Q: The target is riboflavin kinase from Klosneuvirinae.

Target sequence: MEFPIRTSGVVIHGFGRGSKQLGFPTANLDIHIDNCDNGVFYGYANLPNEPKQKMVMSIGNNPHFENINKTYEVHILKNYDNDFYGEILTIEILGKIRDMKKFNSLDELIKAIEEDIEYAINKLNIKI

Starting minibinder: QELELSFNLFNRLWQAILEAYLAERARGGSSNSPEAKERRRKRMQRLRAKAQRLIEEEEEEQQQ

Modelled complex:
Amino acid sequence: MEFPIRTSGVVIHGFGRGSKQLGFPTANLDIHIDNCDNGVFYGYANLPNEPKQKMVMSIGNNPHFENINKTYEVHILKNYDNDFYGEILTIEILGKIRDMKKFNSLDELIKAIEEDIEYAINKLNIKI
Amino acid sequence: QELELSFNLFNRLWQAILEAYLAERARGGSSNSPEAKERRRKRMQRLRAKAQRLIEEEEEEQQQ
């Protein structure tokens, strides 16, 4: 993959039930990125006519449709009062944090997320 | 499947973990103090409890 990657897509509901955009939102994007690795990435995201915000992005495969139905999940580091399903979200992917991995415990999962957040914040603060 | 469950938990836990991270960062204090370490321990306990509740909710939704 060659960075930066800039694209836009419609914010859709995630797979499974209970996916909600409360506070610091998670946005599932209806997009496709050619030659895209699975993994965890960092960069920026913005809604139309709004300033860009820091984000962490997870890209994974649907187990039933491997490499055909990738899930693009954007975690925006800004507090929002309302959801924005159906709106267009613009993203700029600046780099990769790590590969996707399976977790054998909740502690391992939680620690991995904490490390991803710390990594992204530090990289984005340094660059801009 | 296992990936979907882990991915769903991953995504739903992001908000809670980010909030806790920003709250700790706003304190501006030493990260190595006994108080900071105890706050981290309690935070992990709360996050594990939240993750367990989310697993239970997802299992209930799958039955419907």

A: Every structure and binding outcome here comes from computation rather than measurement.

Q: Does the binder variant L18N bind better or worse than the starting design?

A: Worse; predicted binding drops. Binder L18, on the first helix, rests against target F24, L77 and I117. Asparagine keeps only I117 of these and hydrogen-bonds to the backbone of target I76, which probably does not repay the lost hydrophobic packing. The starting design remains the template.

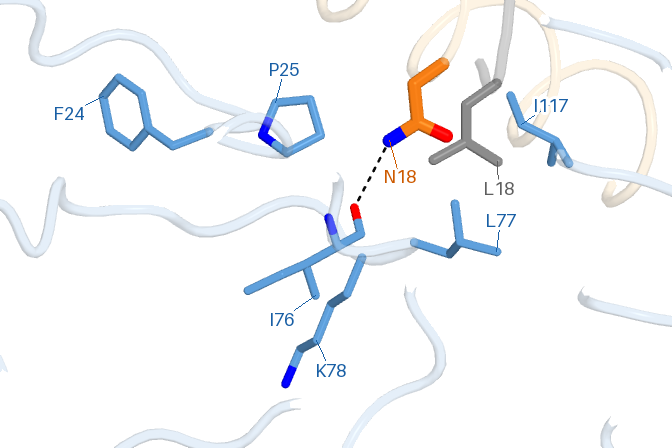
L18N beside target F24, I76, L77 and I117, with the old side chain gray, the new one orange and target residues blue. Only one of the repeated predictions is pictured each time, with dashes for its possible hydrogen bonds; the text goes by what most predictions agree on, which may be fewer bonds.

Q: Does L9Y impair binding?

A: No; predicted binding is left intact. Binder L9, on the first helix, only grazes target L106 and L109, and tyrosine finds no lasting partner, so there may be little to lose here. The template keeps leucine.

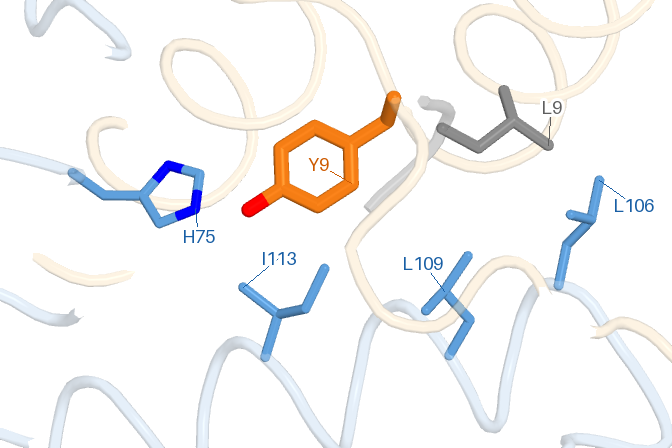
L9Y with target L106, L109 and I113.

Q: How would E2P change engagement with the target?

A: It strengthens predicted engagement and joins the template. Binder E2, in the opening loop, has no stable contact, while proline brushes target F103 and N104. Binder L3 gains packing against target L106, F10 against target M100, and R25 forms a salt bridge with target E118. Removing the glutamate may help the loop settle.

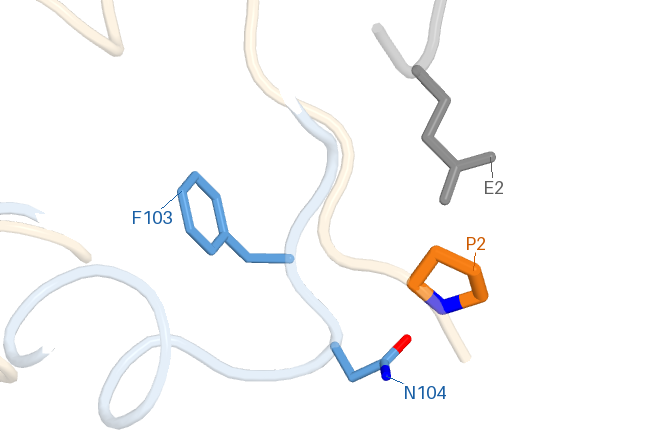
E2P near target F103 and N104, with the old binder overlaid on the new pose.

Q: Should P2D with F7L go into the next round?

A: No; the pair is predicted to undermine binding. Aspartate forms a salt bridge with target K102. However, binder F7, on the first helix, lies across target S58, I59, G60, T71 and M100, whereas leucine merely skims target E73, and the binder shifts. Losing the broad ring is a plausible cause, though neither replacement is tested alone.

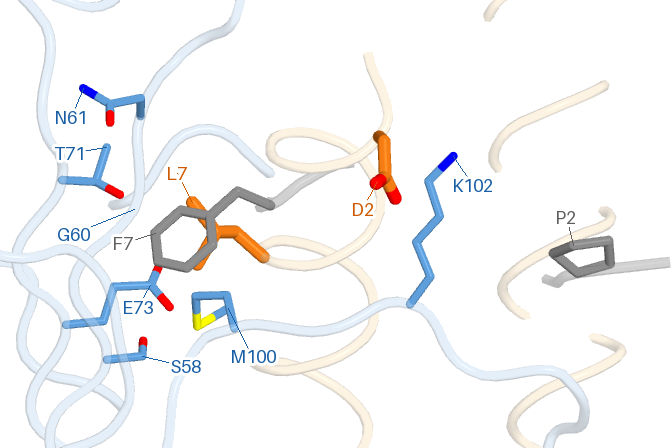
P2D and F7L with target S58, T71, E73, M100 and K102.

Q: Does F10I with N11Y undermine what the template does well?

A: No, it keeps pace in the prediction, and the template stays. On the first helix, isoleucine loses F10's packing against target M100 and I113. Tyrosine trades N11's hydrogen bonds to target S58 and H75 for packing against target P25 and T26. The binder repositions, and new contacts may offset the losses.

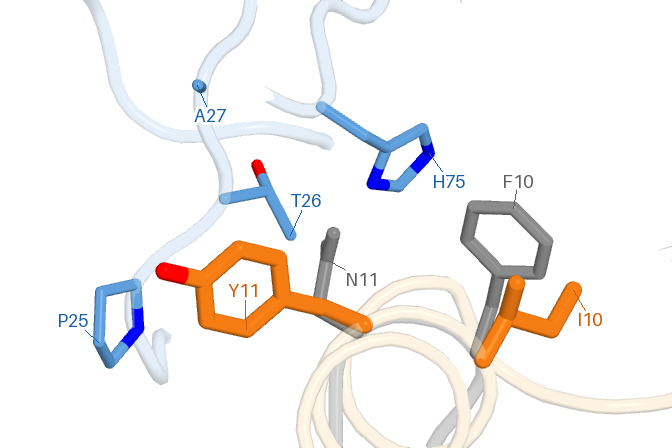
F10I and N11Y near target P25, T26 and H75, with the old binder overlaid on the new pose.

Q: If we introduce S6L and F7L, should we expect improvement?

A: No, expect a large decline. Binder position 6, previously free in the loop, now meets target F103, but L7 abandons the phenylalanine's patch for target P63. The pose moves, and binder L3 loses its backbone hydrogen bond with target F103. Both variants containing F7L fare worse, suggesting that the ring anchors the helix.

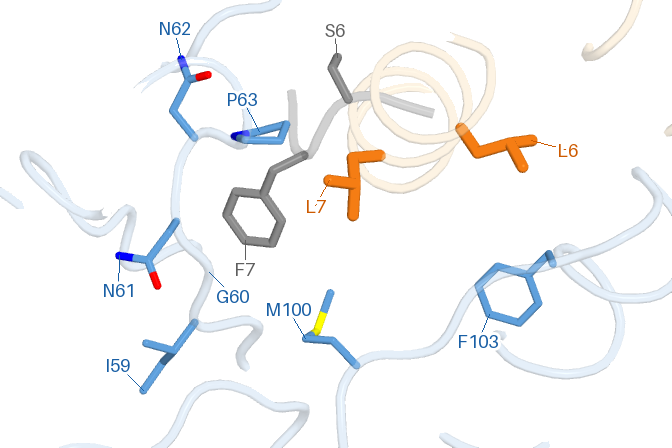
S6L and F7L with target I59, G60, P63, M100 and F103.

Q: Does the variant with A16V and R48K bind better or worse than the template?

A: Better; predicted binding improves, and both replacements are kept. On the first helix, valine reaches target F24, where alanine has no firm contact. On the second, lysine preserves arginine's salt bridge with target D107 and also lies against target L106 and I110. Added nonpolar contact may outweigh the salt bridges that binder R40 and R43 lose with target E114, but neither replacement can be credited alone.

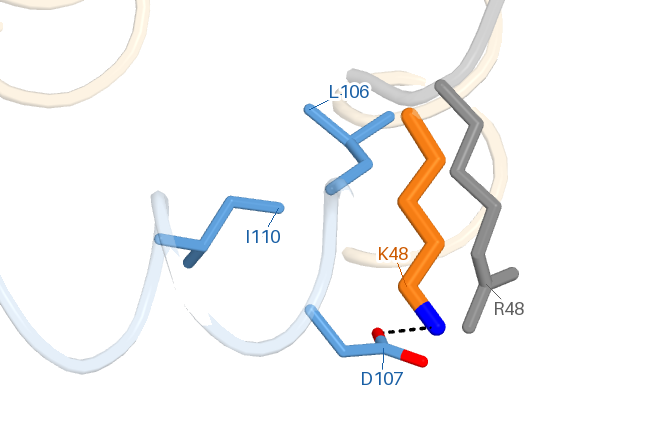
R48K beside target L106, D107 and I110.

Q: Does P2M impair binding?

A: No; modelled binding holds about level. Proline now contacts target K102, and the longer methionine extends to target F103 and N104 as well. The extra contact brings no clear benefit, so proline stays.

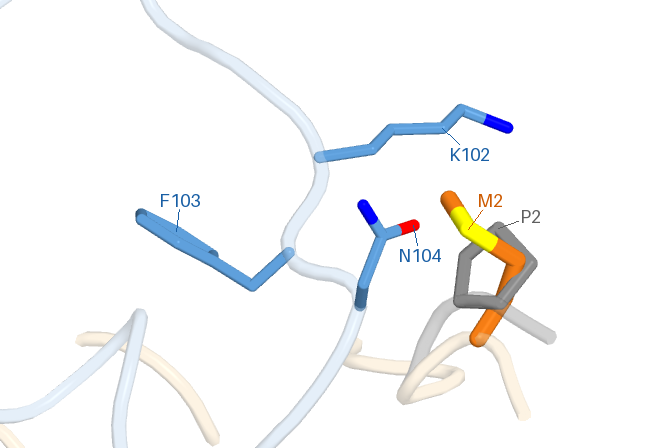
P2M with target K102, F103 and N104.

Q: How would I17L with L18I change engagement?

A: It sharply weakens predicted engagement. Binder position 17, on the first helix, keeps target I110 and I113 but loses L109, while position 18 still meets target H75, L77 and I117. Binder L3 and F10 also lose their packing against target F103. Altered branching may disturb how the helix sits, but the contacts do not fully explain so large a drop.

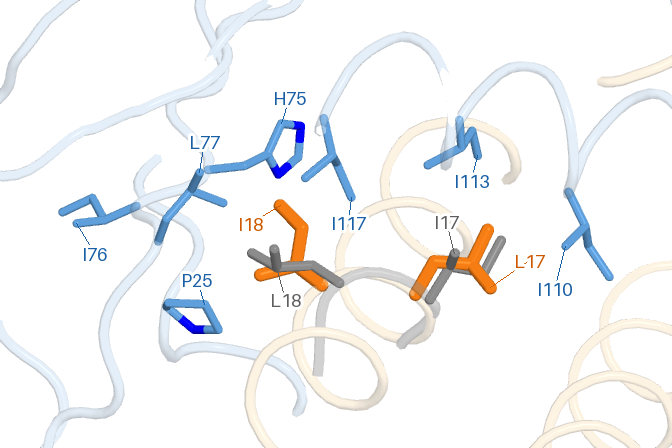
I17L and L18I among target H75, L77, I110, I113 and I117.

Q: Should Y21R go into the next round?

A: It is optional; predicted binding seems unaffected. Binder Y21, on the first helix, leans on target I117 and E118 and hydrogen-bonds to the latter. Arginine retains target I117 and forms a salt bridge with E118, apparently a fair exchange. The template keeps tyrosine.

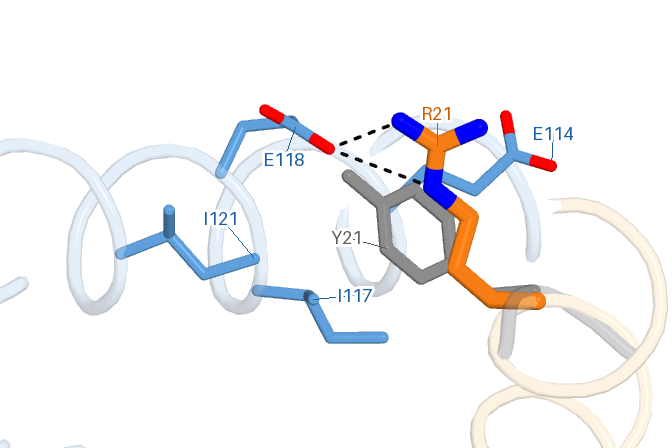
Y21R with target E114, I117, E118 and I121.

Q: Does Q1S with K50R undermine what the template does well?

A: No, it is predicted to build on it, and becomes the template. At the binder's tip, glutamine and serine both just graze target N104. On the second helix, K50 rests against target F24, while arginine only brushes target L22 and G23. Binder Y21 gains target I121, but V16 loses target F24. These changes offer no clear explanation for the gain.

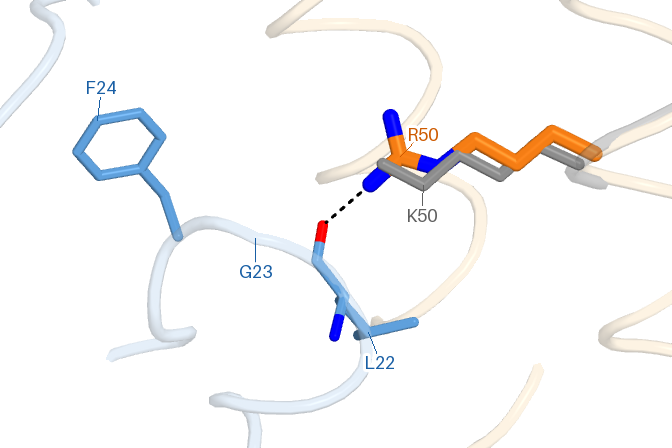
K50R near target L22, G23 and F24.

Q: If we introduce Y21E and Q62E, should we expect improvement?

A: No, expect a decline. Binder E21 still touches target I117, but gives up tyrosine's hydrogen bond to target E118 and its packing against I121. It also puts negative charge near target E114. Binder position 62, on the second helix, has no stable contact either way, so repulsion and lost packing at 21 are the likelier causes.

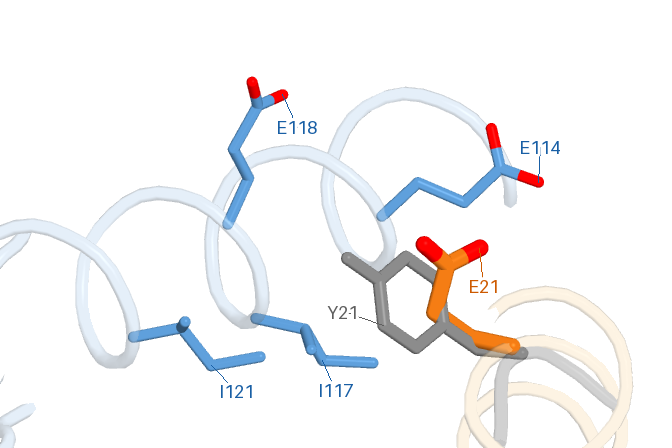
Y21E with target E114, I117, E118 and I121.

Q: I'm deciding whether to order E58D. Does it bind better or worse than the template?

A: Neither; the prediction is about the same, and E58 stays. Neither acid engages the target steadily from this second-helix position, so shortening the side chain probably matters little.

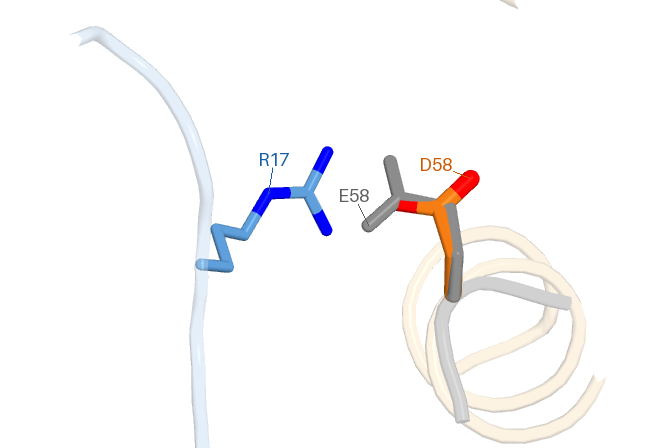
E58D with target R17.

Q: Does L3Y impair binding?

A: Yes, predicted binding is severely impaired. Binder L3 nestles against target F103 and S105, while tyrosine finds no stable contact. Binder L5, F10 and I17 all lose target L109 too, suggesting that the larger ring fits poorly in the loop and disturbs packing further along.

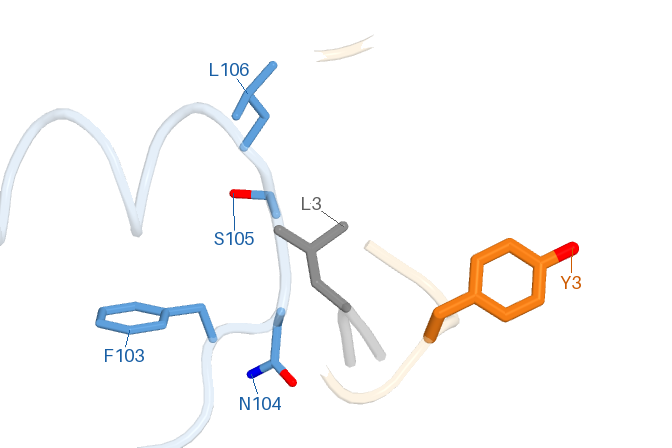
L3Y beside target F103, N104, S105 and L106.

Q: How would Q62R change engagement?

A: It leaves computed engagement essentially unchanged. Arginine, like glutamine, makes no lasting target contact near the binder's far end, so its charge probably has little to act on. The template keeps Q62.

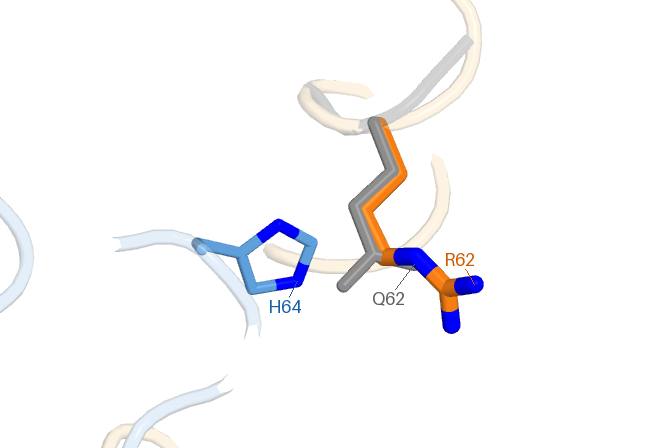
Q62R with target H64.

Q: Should I17V with E58D go into the next round?

A: It is optional; predicted binding seems unaffected, and the template stands. Valine holds target I110 and I113 but loses L109, while binder position 58 remains unengaged. Leucine at 17 loses that same contact, so this loss alone is unlikely to explain the drop from I17L with L18I. Valine shares isoleucine's branching near the backbone, which may preserve the fit.

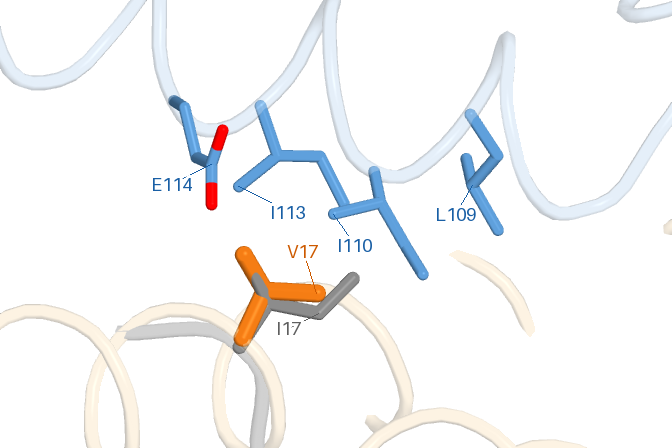
I17V among target L109, I110, I113 and E114.

Q: Which design comes out best overall?

A: The template carrying Q1S, E2P, A16V, R48K and K50R. It is predicted to bind far better than the start, with a confidently modelled interface.

Final sequence: SPLELSFNLFNRLWQVILEAYLAERARGGSSNSPEAKERRRKRMQRLKARAQRLIEEEEEEQQQ

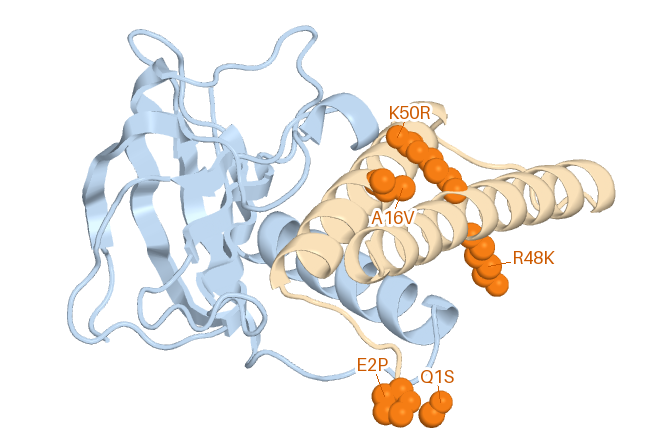
The whole final complex, with the target pale blue, the binder pale orange and side chains that differ from the start as orange spheres.

Q: What does this target want from a binder?

A: The predictions favor a well-fitted hydrophobic face on the first helix: aromatic F7 across target S58 to G60 and M100, isoleucine or valine at 17 against target I110 and I113, and leucine at 18 against target L77 and I117. Binder W14, never varied, sits among target V56, H75 and I113. Binder position 21 suits tyrosine or arginine, which combine packing with a polar link to target E118.

Around that face, they favor binder L3 against target F103, proline or methionine at 2, and V16 together with K48, which pairs with target D107. Binder S1 and R50 are also favored together, for unclear reasons.

They argue against asparagine at binder position 18, tyrosine at 3 and the paired swap at 17 and 18. On the evidence of combined replacements, they also discourage leucine at 7 and an acid at 21, beside the target's glutamates.